The target was a DUF3299 domain-containing protein from Betaproteobacteria.

Target sequence: MRPALPSIAPISRRLLTGLALALLSLGALAQGSKAADYPEIQWEELVPRDWNPADSFRDLQHLAGLPDSDDRVQELYDRMRKVWDEAPTVPQLEGKAVKIPGFIVPLEGNANGLREFLLVPYFGACIHTPPPPANQIILVRSKTPLKGFETMSAVWVSGTLGRERKGSDMGVSGYSLQAARVVKYTGK

Starting minibinder sequence: MSEFFKEYLSIFININVGPFLMELKEKGKTKAEIYEALIELHTLMSKGKYTAESVFKVFEKYKQ

Structure prediction before any mutation:
Amino acid sequence: MRPALPSIAPISRRLLTGLALALLSLGALAQGSKAADYPEIQWEELVPRDWNPADSFRDLQHLAGLPDSDDRVQELYDRMRKVWDEAPTVPQLEGKAVKIPGFIVPLEGNANGLREFLLVPYFGACIHTPPPPANQIILVRSKTPLKGFETMSAVWVSGTLGRERKGSDMGVSGYSLQAARVVKYTGK
Amino acid sequence: MSEFFKEYLSIFININVGPFLMELKEKGKTKAEIYEALIELHTLMSKGKYTAESVFKVFEKYKQ
């Protein structure tokens, strides 16, 4: 009667130990590369708590009865643009992984798809109404061209948020986002 | 539960602001009315402590 397996254990243990360490290392690397969880952030969280834009308009209230040609209506608009285009951002949000819903305003793309767009909090912003405050506009950049997304498409955008003030024909963004994912918003 | 309500409310408001502003334009509201509505909405939302009722009060105020 022969136990025919005396020598496999040393090789098996060394191979298993090496494979286990390699798999743990690969698992750690894979876990690390998939650790980019994108917690949802609200548009309100992009606004510094000590910023109160209404304070800048105290002397221009109650103009609703005036014709559009009134100089004070133009002054209200000009001040709204200045205050909103200079809207402050939250320093602590720099480099944060986030997910946020919004509407697409195309800026740059080609036949392969959209590469650069503004994300805005409500339908028609920048297109049918004046641009929102800069802290309510995100410049989204995608390394991979995005197909099937049109002006005012409702989307979720996931990626790395940054503080970057940039002017465009469509408005001033106070934030940028390096997109990891853009998917259609299918909320009920 | 309060987190679910906040998330749902914020999404609801963001979807409805655009149609509200288009309605004001269709009703022939002045530029001042539209600018004041926008300023009031963004001021309210910047505080992070708004309700569906407070947003709808702004909508009703400017629709008249």

All structures and outcomes here were predicted by a model rather than measured, and real binding may differ.

The first trial combined the binder mutations V17Y and L21Y and gave a predicted loss against the starting design, which remained the reference. Both put bulky aromatic rings on helix 1. Neither design could be placed reliably on the target, so contacts could not explain the result.

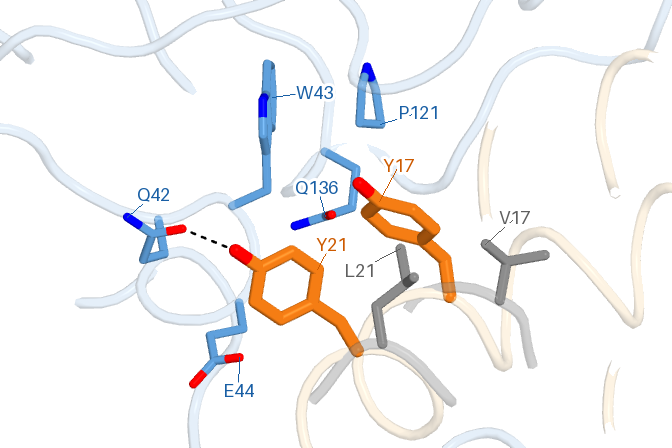
V17Y and L21Y near target Q42, W43, E44, P121 and Q136, with the old binder laid onto the new pose, old side chains gray, new ones orange and target residues blue. In every panel, a dashed line is a polar contact in that particular model; the text goes by what most predictions agree on, which may be fewer bonds.

S10K and E36F together brought a large predicted gain and became the reference. The binder now had a well-defined placement. On helix 1, K10 formed a salt bridge with target E44 and a hydrogen bond to target Q42. On helix 2, F36 nestled among target L60, Q61, A64 and L76, a mostly nonpolar patch that should suit a phenyl ring better than a carboxylate. Either mutation, or both, could have been responsible.

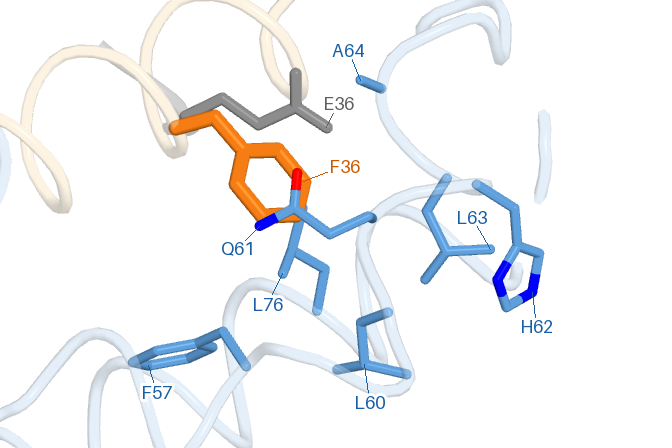
E36F among target F57, L60, Q61, A64 and L76.

M45K, on helix 2, left the prediction essentially unchanged and was not kept. Methionine had rested against target E44 and Q136; lysine stayed against E44 and hydrogen-bonded to Q136. Elsewhere, helix 2 picked up contacts while binder N14 and G18 lost their backbone hydrogen bonds to target F123, changes that may have offset one another.

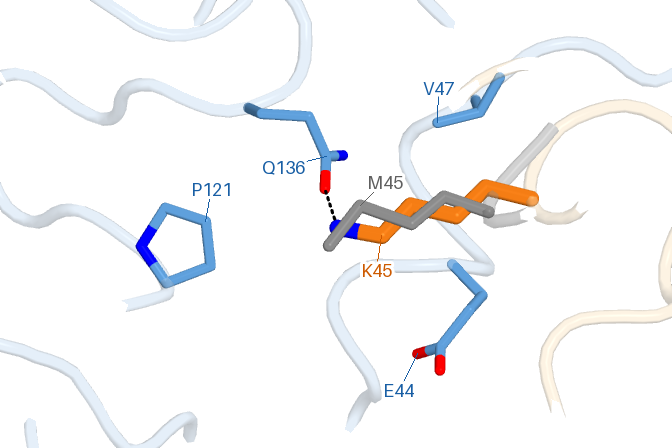
M45K beside target E44, V47, P121 and Q136.

The next trial, M22T, produced neither a predicted gain nor a loss, and the reference stood. The helix 1 methionine had reached target H128, whereas the shorter threonine made no lasting contact. That interaction therefore seemed to contribute little.

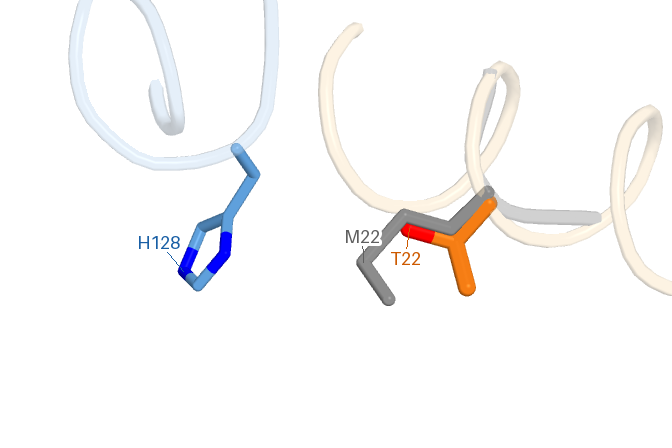
M22T and target H128.

Pairing G18P in helix 1 with K31Y in helix 2 led to a predicted loss, and both were dropped. Binder G18 had shared a backbone hydrogen bond with target F123, but proline merely leaned against that residue. Binder Y31 preserved the lysine's contact and backbone hydrogen bond with target D68. Proline lacks an amide hydrogen and tends to distort helices, which made it the likelier cause, although it was not tested alone.

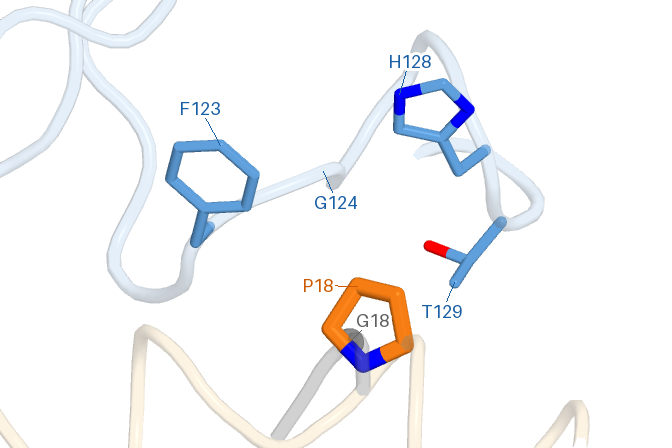
G18P next to target F123, G124, H128 and T129.

With I15V the prediction stayed level, and isoleucine was retained. Both side chains lay against target F103 from helix 1, so this nonpolar contact apparently tolerated a residue one carbon smaller.

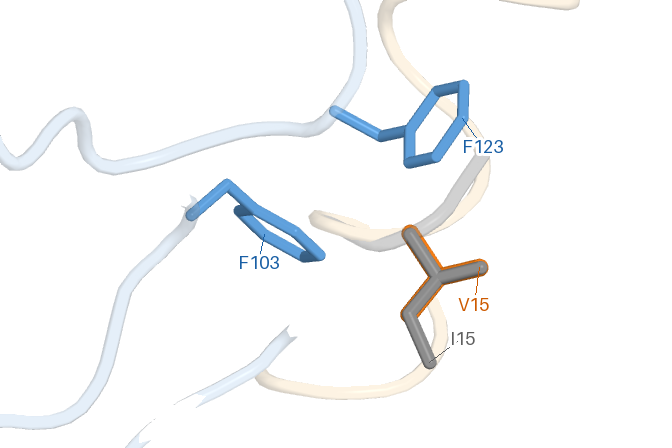
I15V beside target F103 and F123.

H42A made no appreciable predicted difference and was set aside. The helix 2 histidine had touched target W84, P133 and Q136, of which alanine kept only W84. Although it sat within the interface, the imidazole ring appeared dispensable.

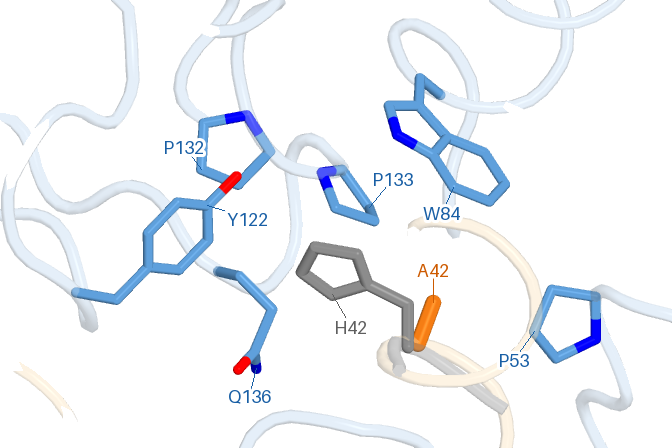
H42A with target W84, Y122, P133 and Q136.

S46F and Y50H, tried together, caused a large predicted loss and were rejected. On helix 2, S46 had hydrogen-bonded to the backbone of target W51. Phenylalanine gave up that bond while spreading across target V47, W51, P53, P133 and Q136, and nearby binder T43 lost its hydrogen bond to the backbone of target A54. In the binder's loop, H50 only grazed target E44, where tyrosine had rested. Broader contact may have been a poor exchange for close polar pairing, though the two mutations were not separated.

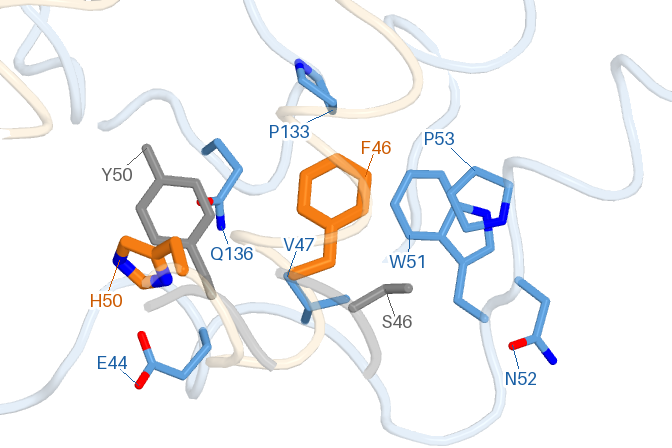
S46F and Y50H near target E44, V47, W51, P53, P133 and Q136.

I11R with I15M yielded a predicted gain, and both helix 1 mutations entered the reference. Binder I11 had contacted only target Y185. Arginine extended along target P101, W156 and Y185 and formed a salt bridge with target E40, a natural arrangement for a long aliphatic stem with a charged tip. Binder M15 just brushed target F103 and Y185. The contacts pointed to arginine as the main contributor without proving it.

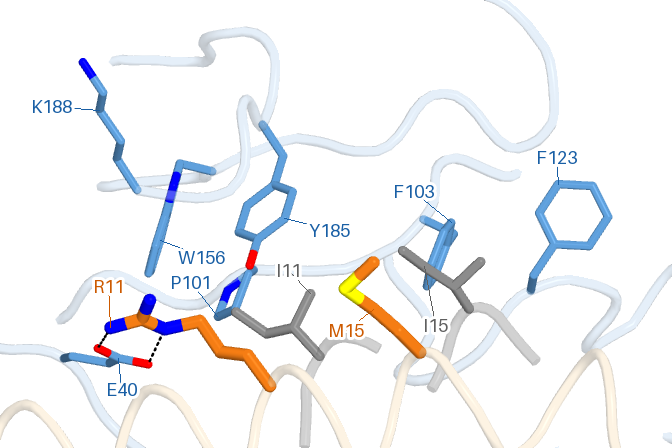
I11R and I15M among target E40, P101, F103, W156 and Y185.

The following trial introduced I39E and Y50L, at a large predicted loss, so the reference held. On helix 2, I39 had sat against target F57 and W84. Glutamate lay against the same rings and target A54, where its charge was probably costly to strip of water. Binder L50 lost the tyrosine's faint contact with target E44. The whole binder also shifted, and its K10 no longer rested against target Q42 and E44.

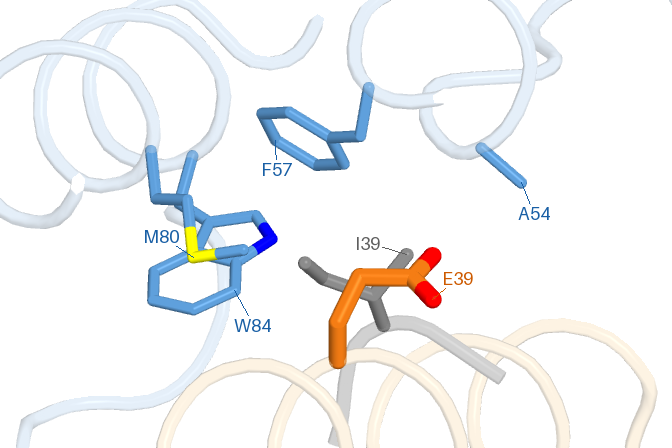
I39E facing target A54, F57, M80 and W84.

For R11E plus Y35N, the result was a predicted loss, and neither was adopted. Binder E11 hydrogen-bonded to target Y185 but gave up the salt bridge to target E40 and the contacts with P101 and W156. On helix 2, Y35 had spanned target L76, Y77, M80 and P130, while the small, polar asparagine reached only M80. The missing charge pair and the missing aromatic surface could each have mattered.

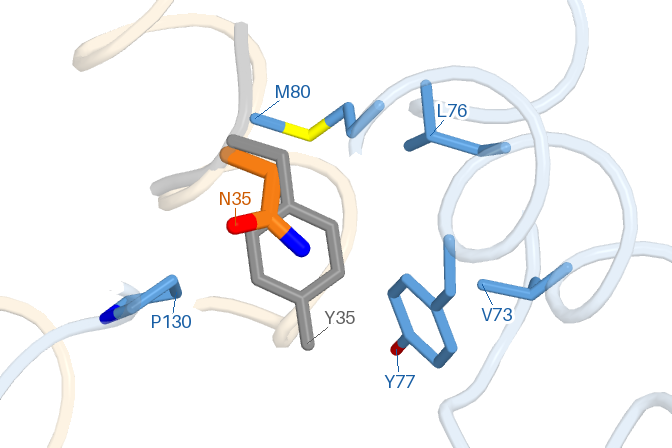
Y35N with target V73, L76, Y77, M80 and P130.

E7F alone was predicted to be about neutral and was not carried forward. The helix 1 glutamate had lain close to target E40, a pairing of like charges. Phenylalanine removed that pairing and touched target E40 and Q42, but this was evidently too little to improve the design.

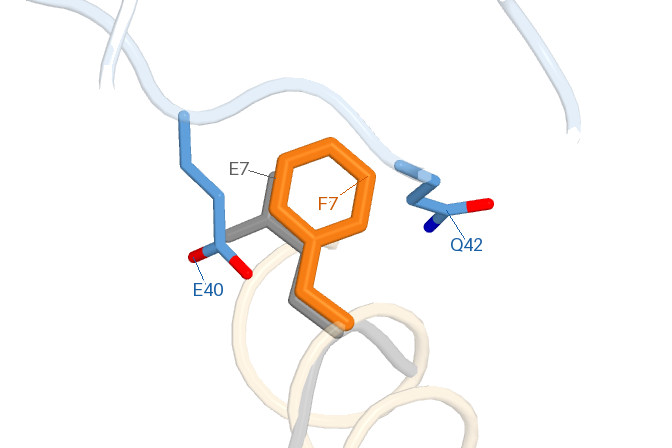
E7F beside target E40 and Q42.

At the same position, E7K delivered a predicted gain and joined the reference. Lysine contacted target E40 and Q42, just as phenylalanine had. Since simply removing the negative charge had not helped, the benefit plausibly came from adding a positive one beside target E40. No salt bridge was modelled, but opposite charges can attract without pairing directly.

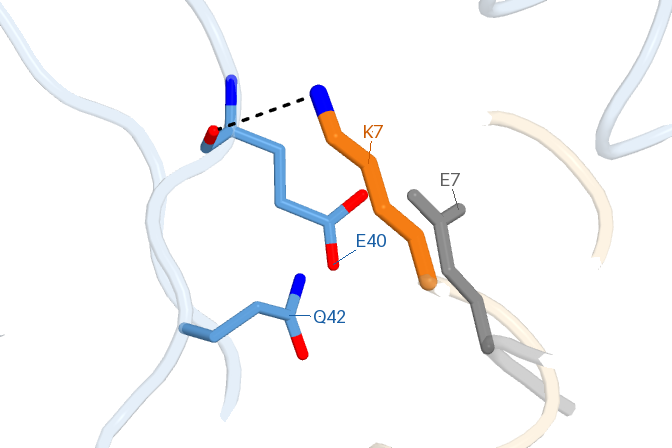
E7K beside target E40 and Q42.

K25H and I39A resulted in a large predicted loss and were discarded. On helix 1, K25 had hydrogen-bonded to the backbone of target H128, whereas histidine found no stable partner. Binder A39 still touched target F57 but no longer reached W84, and the binder moved on the target. Together with the I39E trial, this suggested a need for nonpolar bulk at position 39, although each trial carried a second mutation.

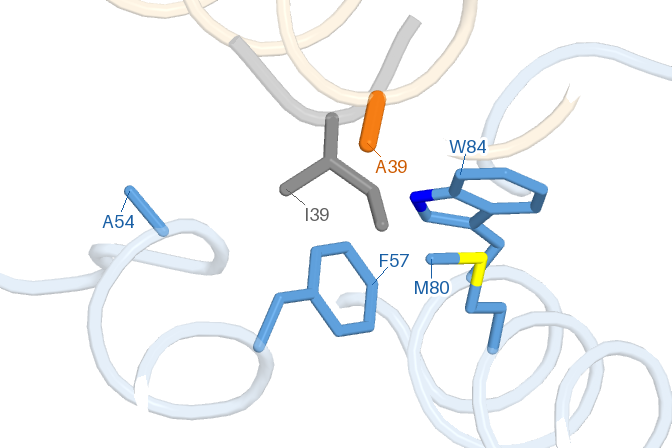
I39A facing target A54, F57, M80 and W84.

When R11V was combined with N14L on helix 1, a large predicted loss followed, leaving the reference as it was. Valine retained target Y185 but none of the arginine's contacts with target E40, P101 or W156. Binder L14, like the asparagine before it, only skimmed target P121 and Y122. Binder K7 took over the salt bridge to target E40 without rescuing the design, perhaps because the arginine's broad contact also counted. A cost from N14L could not be excluded.

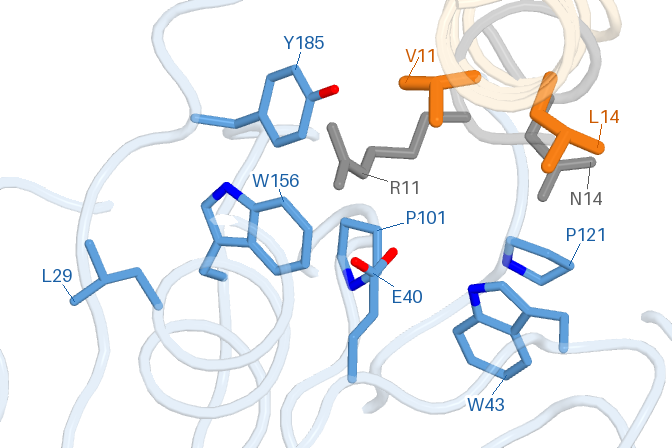
R11V and N14L near target E40, W43, P101, P121, W156 and Y185.

Y8I had no clear predicted effect, and tyrosine stayed. Neither side chain at this helix 1 position engaged the target consistently. Binder R11 lost its contact with target P101, apparently at little cost.

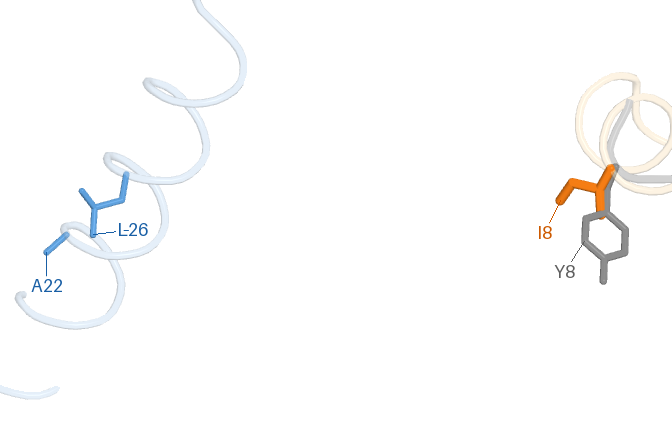
Y8I with target A22 and L26.

The mutations K10R and F36Y amounted to a predicted loss and were not retained. Arginine reproduced the lysine's contacts with target Q42 and E44, including the salt bridge. Binder Y36 hydrogen-bonded to the backbone of target F57, L60 and Q61, and its side chain now lay against F57 instead of L60. The hydroxyl may have cost more to bury than those bonds repaid, but the contacts did not clearly explain the loss.

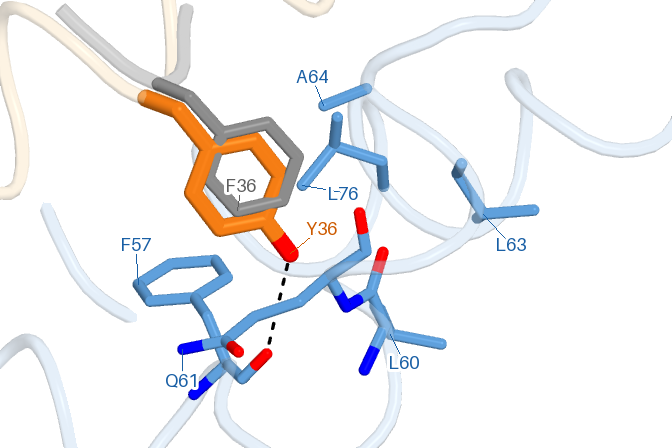
F36Y among target F57, L60, Q61, A64 and L76.

L21A and E33A left the prediction about where it had been and did not replace the reference. On helix 1, L21 had rested against target Y122 and T129, while alanine only brushed T129. Position 33 on helix 2 stayed in marginal contact with target A64. Binder M15 gained contacts, including a backbone hydrogen bond with target F123, which may have compensated. Binder K25 lost its hydrogen bond to target H128, suggesting that this bond was not essential.

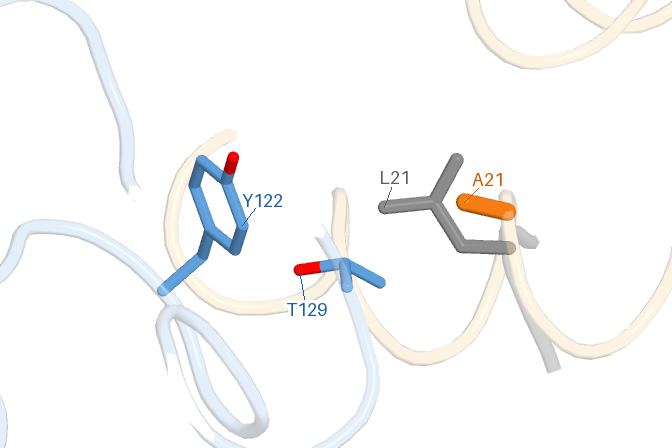
L21A beside target Y122 and T129.

The best design overall carried E7K, S10K, I11R, I15M and E36F. It represented a large predicted gain over the start and had a confidently modelled interface.

Final sequence: MSEFFKKYLKRFINMNVGPFLMELKEKGKTKAEIYFALIELHTLMSKGKYTAESVFKVFEKYKQ

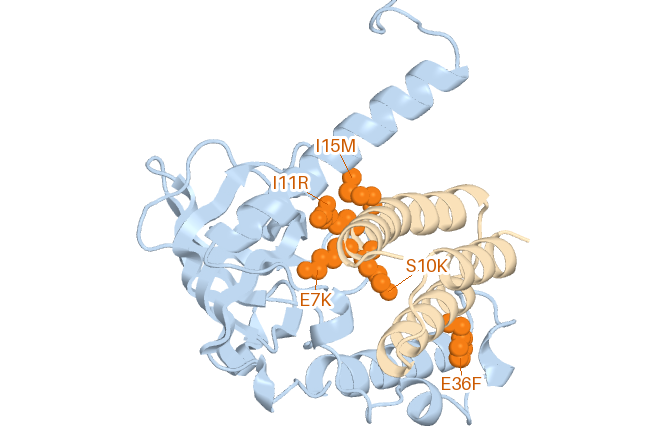
The whole final complex, with the target pale blue, the binder pale orange and the side chains that differ from the start as orange spheres.

The predictions favored a binder that met this target with two kinds of chemistry. On helix 1, they favored long, positively charged side chains: K7 and R11 at target E40, and K10 at target E44, with the arginine also lying along target W156 and Y185. On helix 2, they favored aromatic and nonpolar bulk: Y35 against target L76, Y77, M80 and P130, F36 in the patch around target L60, A64 and L76, and I39 against target F57 and W84. Further along, the small hydroxyl-bearing binder residues T43 and S46 bonded to the target backbone at A54 and W51. Only the benefit of K7 was isolated by a single mutation; the other preferences were inferred from paired mutations and contacts.

Binder positions 8, 15, 21, 22, 33, 42 and 45 each tolerated at least one substitution. The changes to avoid, judging from the predicted losses they accompanied, were a short or acidic residue at binder position 11, proline at 18, a small polar residue at 35, an added hydroxyl at 36, a charged or truncated side chain at 39, and a bulky ring at 46.